How could a small helical protein grip a surface where histidines, charged side chains and greasy patches lie side by side? That was the problem posed by our target, a cupin domain-containing protein from Rubrivivax gelatinosus. Covering its nonpolar groups meant also finding partners for the polar ones next door.

The target sequence: MSDHDPRPDFAAFEAEMLVRGFDSVLVRRMAPGTVLDDHEHCFALELLVVEGEMSVCHHGVTRRLLPGDRLVLPRREPHAETYGEQGAVFWIARRHAA

Our starting point, a 78-residue minibinder: MSEEERIKELRERFEELAEEMLEEIKKGENEISKEYVEELKKGRKRLKKEFKELLESGGSEEELRKLVQKMQILLFGA

Every structure and binding effect here was computed, and none was measured. Each mutant was made from the best design so far, the incumbent, and compared with it.

## Mutant 1

We began with glutamate 39 to lysine and alanine 78 to lysine, and predicted binding was sharply reduced. In the binder's second helix, Glu39 had rested against target Cys42. Ala78, the binder's last residue, had touched target Phe90 while its backbone hydrogen-bonded to His39, His41, His79 and Glu81. The mutant could not be placed reliably, perhaps because lysine overfilled that niche.

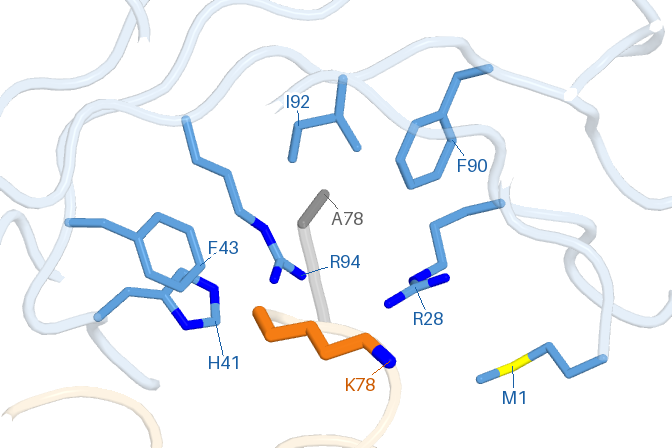
Alanine 78 to lysine, overlaid on the earlier pose, with the old side chain gray, the new one orange, and target residues including His41 and Phe90 blue. Each close-up shows one of several predicted models, with close polar atoms joined by dashes; the discussion ignores those that don't recur across predictions.

## Mutant 2

Glutamate 35 to arginine with tyrosine 36 to arginine was predicted to be severely damaging. On the second helix, Glu35 had formed salt bridges with target Arg75 and Arg76, while Tyr36 had lain against Cys42, Phe43 and His96 and hydrogen-bonded to Arg94. No dependable complex emerged, plausibly because arginines now faced arginines.

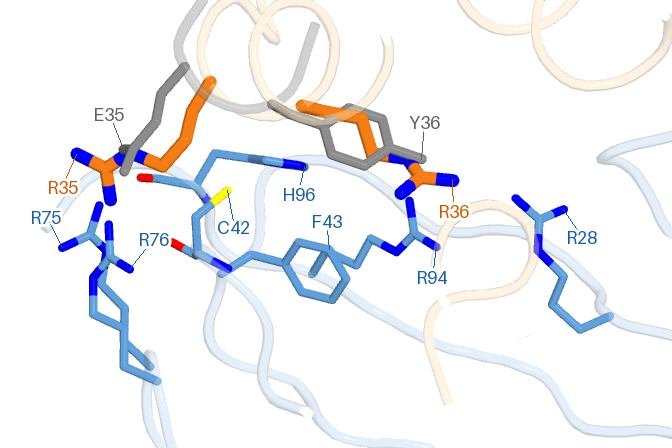
Glutamate 35 and tyrosine 36 to arginine, overlaid on the earlier pose near target Arg75, Arg76 and Arg94.

## Mutant 3

Next came glycine 28 to tyrosine, serine 60 to threonine and phenylalanine 76 to glycine, expected to make a weaker binder. All lay in loops. Tyr28 gained a hydrogen bond to target Ser24, position 60 stayed off the interface, and Gly76 traded packing against target Met30 for a backbone hydrogen bond to Arg28. Neighbouring Gly77 lost its bond to target His41, a possible cost.

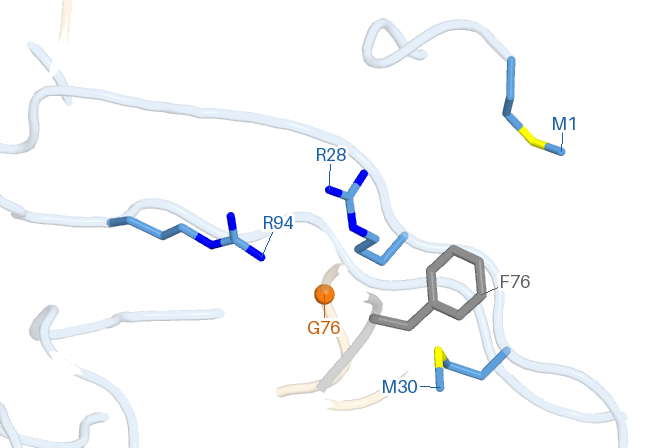
Phenylalanine 76 to glycine, near target Arg28 and Met30.

## Mutant 4

With isoleucine 32 to serine and glycine 77 to tyrosine, the design was less likely to bind, by the model. Of these loop residues, Ile32 had lacked a steady partner, while Gly77 had bonded through its backbone to target His41. The new arrangement was too uncertain to reveal a cause.

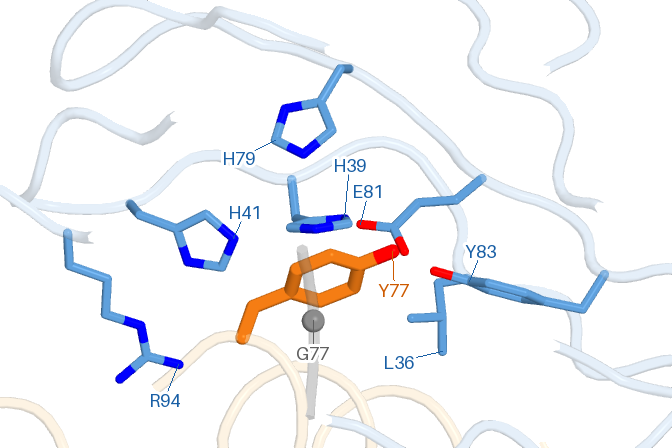
Glycine 77 to tyrosine, overlaid on the earlier pose near target His39, His41 and His79.

## Mutant 5

Glutamate 24 to arginine, serine 33 to phenylalanine and glutamate 35 to leucine greatly reduced predicted binding. Ser33 had touched target His96, Glu24 in the first helix had paired with target Arg28, and Glu35 with Arg75 and Arg76. Losing both acids may explain why the model found no convincing fit.

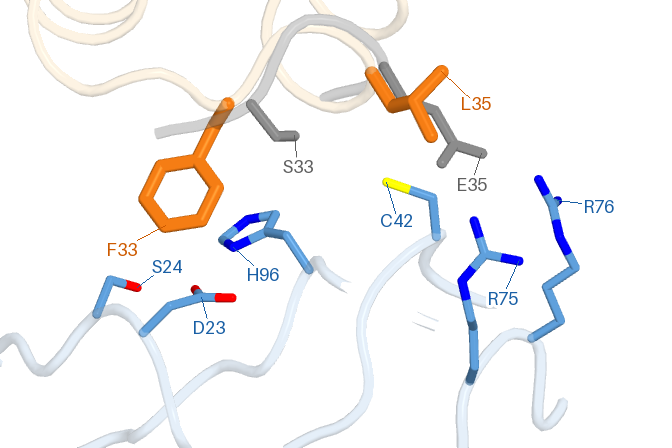
Glutamate 35 to leucine and serine 33 to phenylalanine, overlaid on the earlier pose near target Arg75, Arg76 and His96.

## Mutant 6

Pairing glutamate 24 to alanine with isoleucine 73 to valine was predicted to be damaging. Alanine gave up the salt bridge to target Arg28. In the third helix, valine still touched target Leu36 and His39, but binder Gln69 lost hold of target Asp37, suggesting that the helix sat differently.

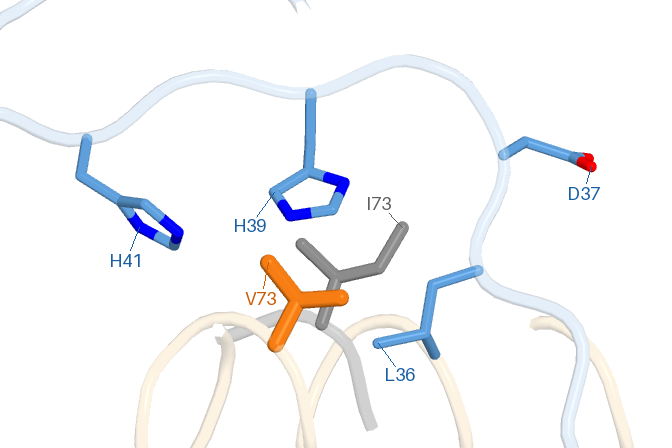
Isoleucine 73 to valine, near target Leu36 and His39.

## Mutant 7

Isoleucine 32 to proline, serine 33 to phenylalanine and phenylalanine 76 to glycine improved predicted binding, giving a new incumbent. Pro32 now met target Asp23, His96 and Ala97, and Phe33 reached beyond His96 to Asp23 and Ser24. The backbones of binder Leu75 and Gly76 bonded to target Arg28. The new rings probably covered more surface, but recall that Phe33 and Gly76 had each appeared in losing combinations. No single mutation could claim the credit.

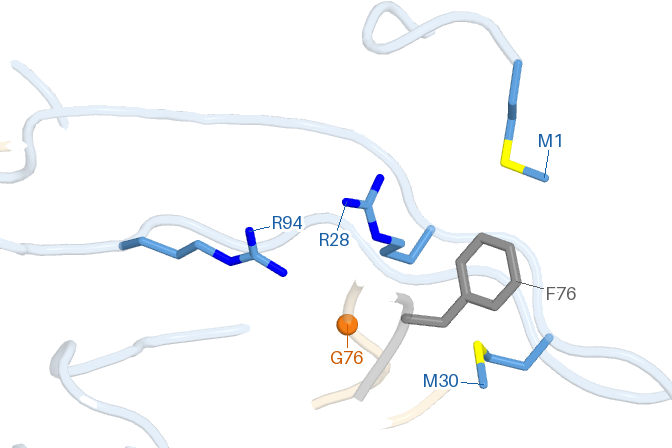
Phenylalanine 76 to glycine, beside target Arg28, Met30 and Arg94.

## Mutant 8

A weaker binder was expected from phenylalanine 33 to tyrosine plus leucine 75 to glutamate. Tyr33 gained a hydrogen bond to the backbone of target Asp23 but lost contact with Ser24, while Glu75 kept the backbone bond to target Arg28. Perhaps the added polar groups cost more to strip of water than they repaid.

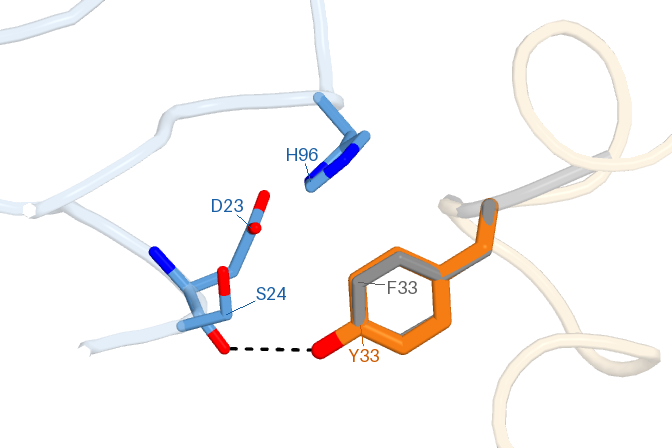
Phenylalanine 33 to tyrosine, near target Asp23, Ser24 and His96.

## Mutant 9

Glutamate 20 to phenylalanine with glycine 77 to tyrosine was predicted to be advantageous, and both were carried forward. The old residues had only grazed the target. Now Phe20, in the first helix, leaned on target Met1, and Tyr77 on Arg28 and Met30, side chains that pair well with aromatic rings. Tyr77 had been in a losing mutant earlier, so its context, now including Gly76, may have mattered.

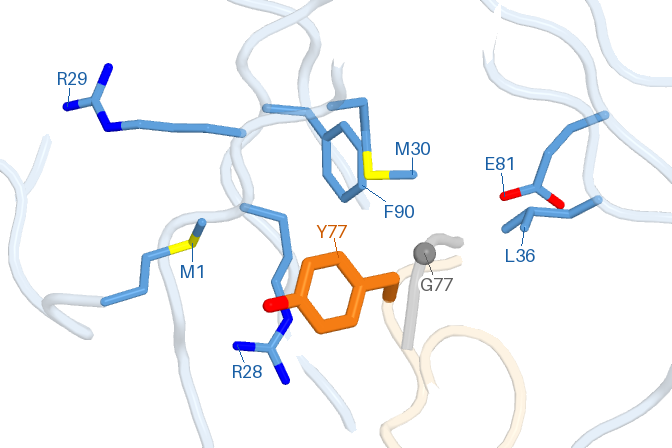
Glycine 77 to tyrosine, near target Arg28 and Met30.

## Mutant 10

Phenylalanine 20 to leucine, glutamate 24 to arginine and alanine 78 to aspartate made binding far less likely, by the model. No trustworthy structure resulted. Any relief of repulsion between binder Glu24 and target Asp3 was apparently outweighed, perhaps by losing the ring against target Met1 or adding charge beside Phe90.

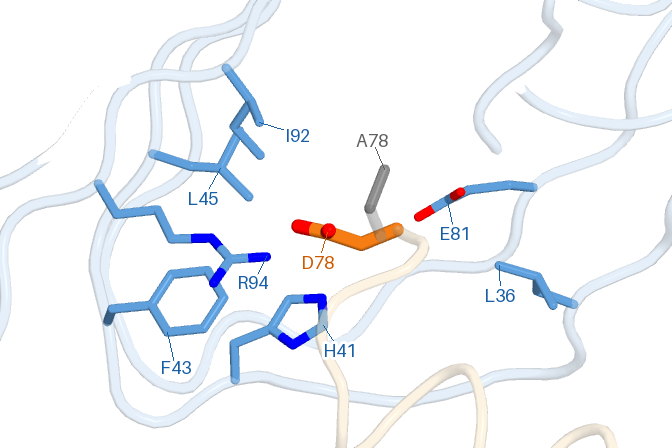
Alanine 78 to aspartate, near target His41, Glu81 and Arg94.

## Mutant 11

After tyrosine 77 to alanine and alanine 78 to asparagine, predicted binding was reduced. The binder's tail rearranged, with Ala77 taking over the contact with target Phe90 and Asn78 moving against Arg28. The tyrosine's packing and the terminal hydrogen bonds to the target histidines disappeared, and either loss could have mattered.

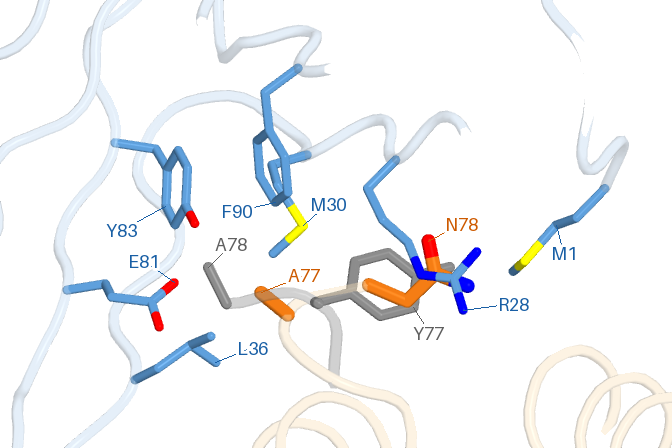
Tyrosine 77 to alanine and alanine 78 to asparagine near target Arg28 and Phe90, with the old binder overlaid on the new pose.

## Mutant 12

Glutamate 24 to leucine, lysine 66 to glutamate and alanine 78 to arginine were expected to give a much weaker binder. Its placement was uncertain. Lys66, in the third helix, had paired with target Asp37, so glutamate invited repulsion, while arginine probably crowded alanine's place among the target histidines.

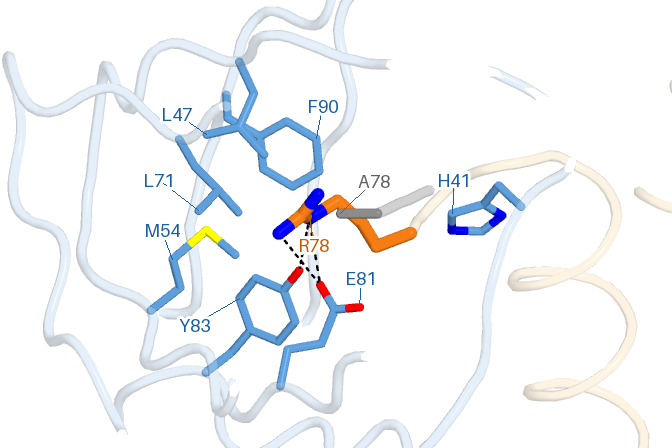
Alanine 78 to arginine, near target His41, Glu81 and Phe90.

## Mutant 13

Together, phenylalanine 33 to tyrosine, leucine 75 to lysine and glycine 76 to valine were predicted to be highly damaging. Phe33 had covered target Asp23 and His96, and the backbone at binder positions 75 and 76 had engaged target Arg28 and Arg94. Without a reliable structure, we could only suspect that lysine repelled those arginines or valine restricted the backbone.

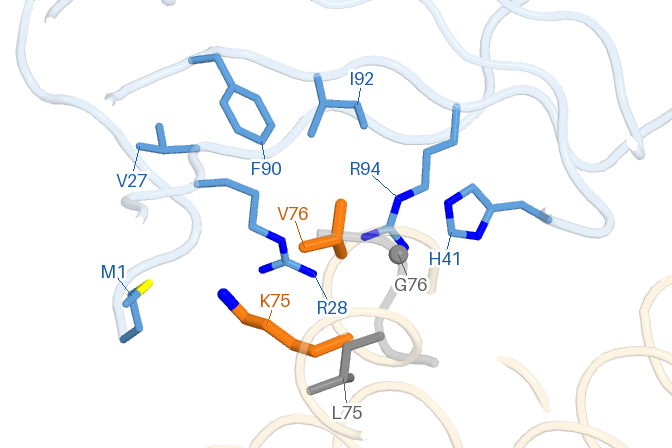
Leucine 75 to lysine and glycine 76 to valine, overlaid on the earlier pose near target Arg28 and Arg94.

## Mutant 14

Proline 32 to tryptophan and tyrosine 77 to glutamate left predicted binding steeply reduced. Trp32 touched target Asp23 in place of His96 and Ala97. Glu77 still lay against target Arg28 and Met30 but formed no salt bridge, so its charge may have been a poor exchange for a ring.

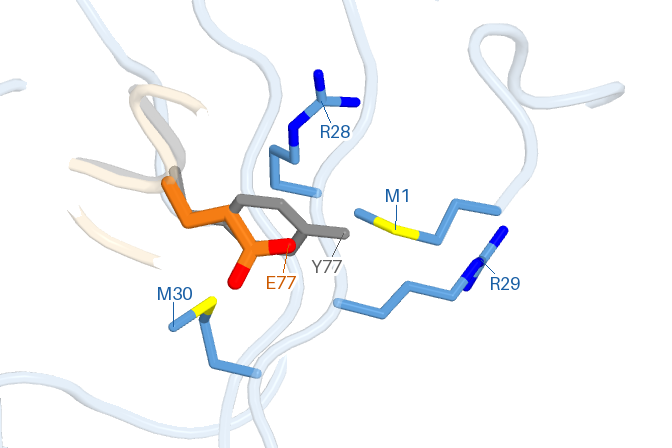
Tyrosine 77 to glutamate, near target Arg28 and Met30.

## Mutant 15

Glutamine 69 to isoleucine left predicted binding essentially unchanged, and the incumbent stayed. This third-helix position lost its hydrogen bond to the backbone of target Val35, kept Leu36 and picked up Thr34. Elsewhere, salt bridges to target Asp3 and Asp37 went as contacts with Met1 and Met30 appeared, seemingly an even trade.

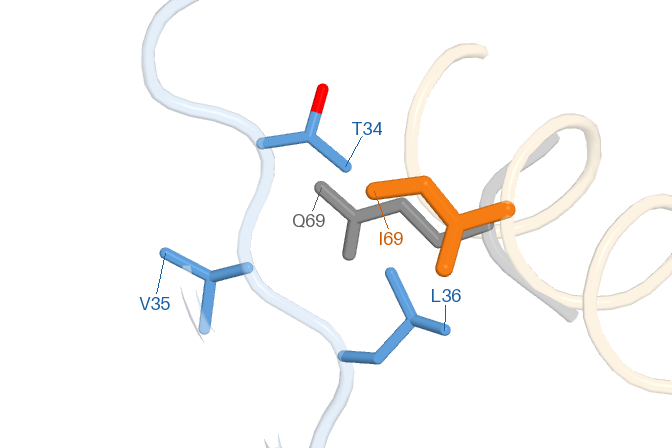
Glutamine 69 to isoleucine, near target Thr34, Val35 and Leu36.

## Mutant 16

Phenylalanine 20 to tyrosine made the design more likely to bind, by the model, and was kept. The ring held on to target Met1 while adding packing and hydrogen bonds with Asp3 and Arg28. Here the gain belonged to one added hydroxyl, whose partners apparently outweighed losses elsewhere, including binder Lys66's salt bridge to target Asp37.

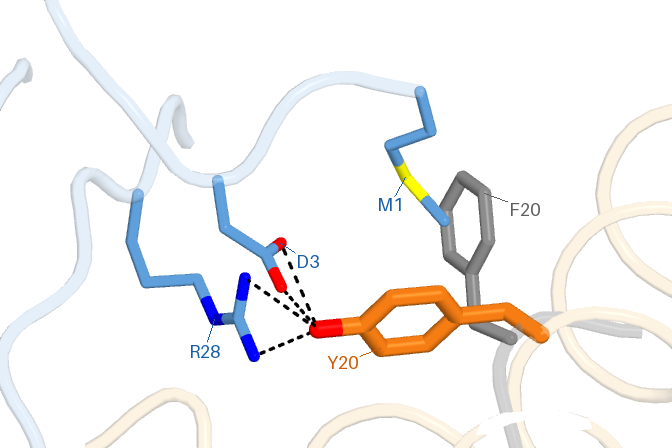
Phenylalanine 20 to tyrosine, near target Met1, Asp3 and Arg28.

## What the predictions favored

Mutant 16 was the best overall, with predicted binding greatly improved over the start. It carried Tyr20, Pro32, Phe33, Gly76 and Tyr77, and its interface was modelled with confidence.

Its sequence: MSEEERIKELRERFEELAEYMLEEIKKGENEPFKEYVEELKKGRKRLKKEFKELLESGGSEEELRKLVQKMQILLGYA

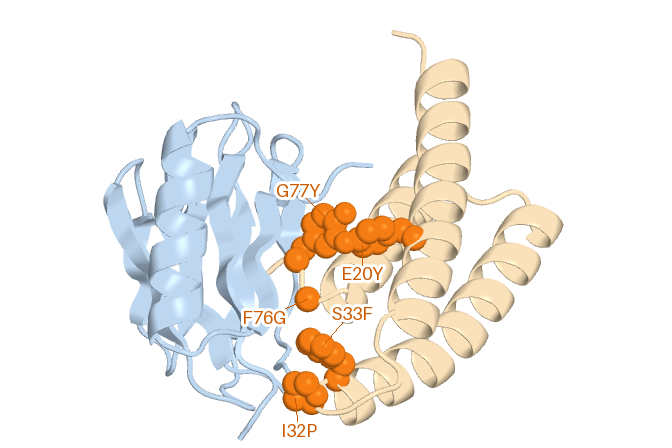
The final complex, with the target pale blue, the binder pale orange, and side chains that differ from the start as orange spheres.

So what did this target want? The clearest preference was tyrosine over phenylalanine at binder position 20, bridging target Asp3 and Arg28. Position 69 tolerated glutamine or isoleucine. The other lessons were inferences from grouped mutations.

Around the binder's second helix, the predictions favored nonpolar rings, Pro32 and Phe33, against target His96, an acid at 35 facing target Arg75 and Arg76, and tyrosine at 36 reaching target Arg94. Toward the tail, they favored isoleucine at 73, flexible glycine at 76, an aromatic at 77 against target Arg28 and Met30, and a small alanine at 78 offering its backbone to the target histidines. They argued against larger polar or charged residues at 78, charges at 75 or 77, and positive side chains facing the target's arginines.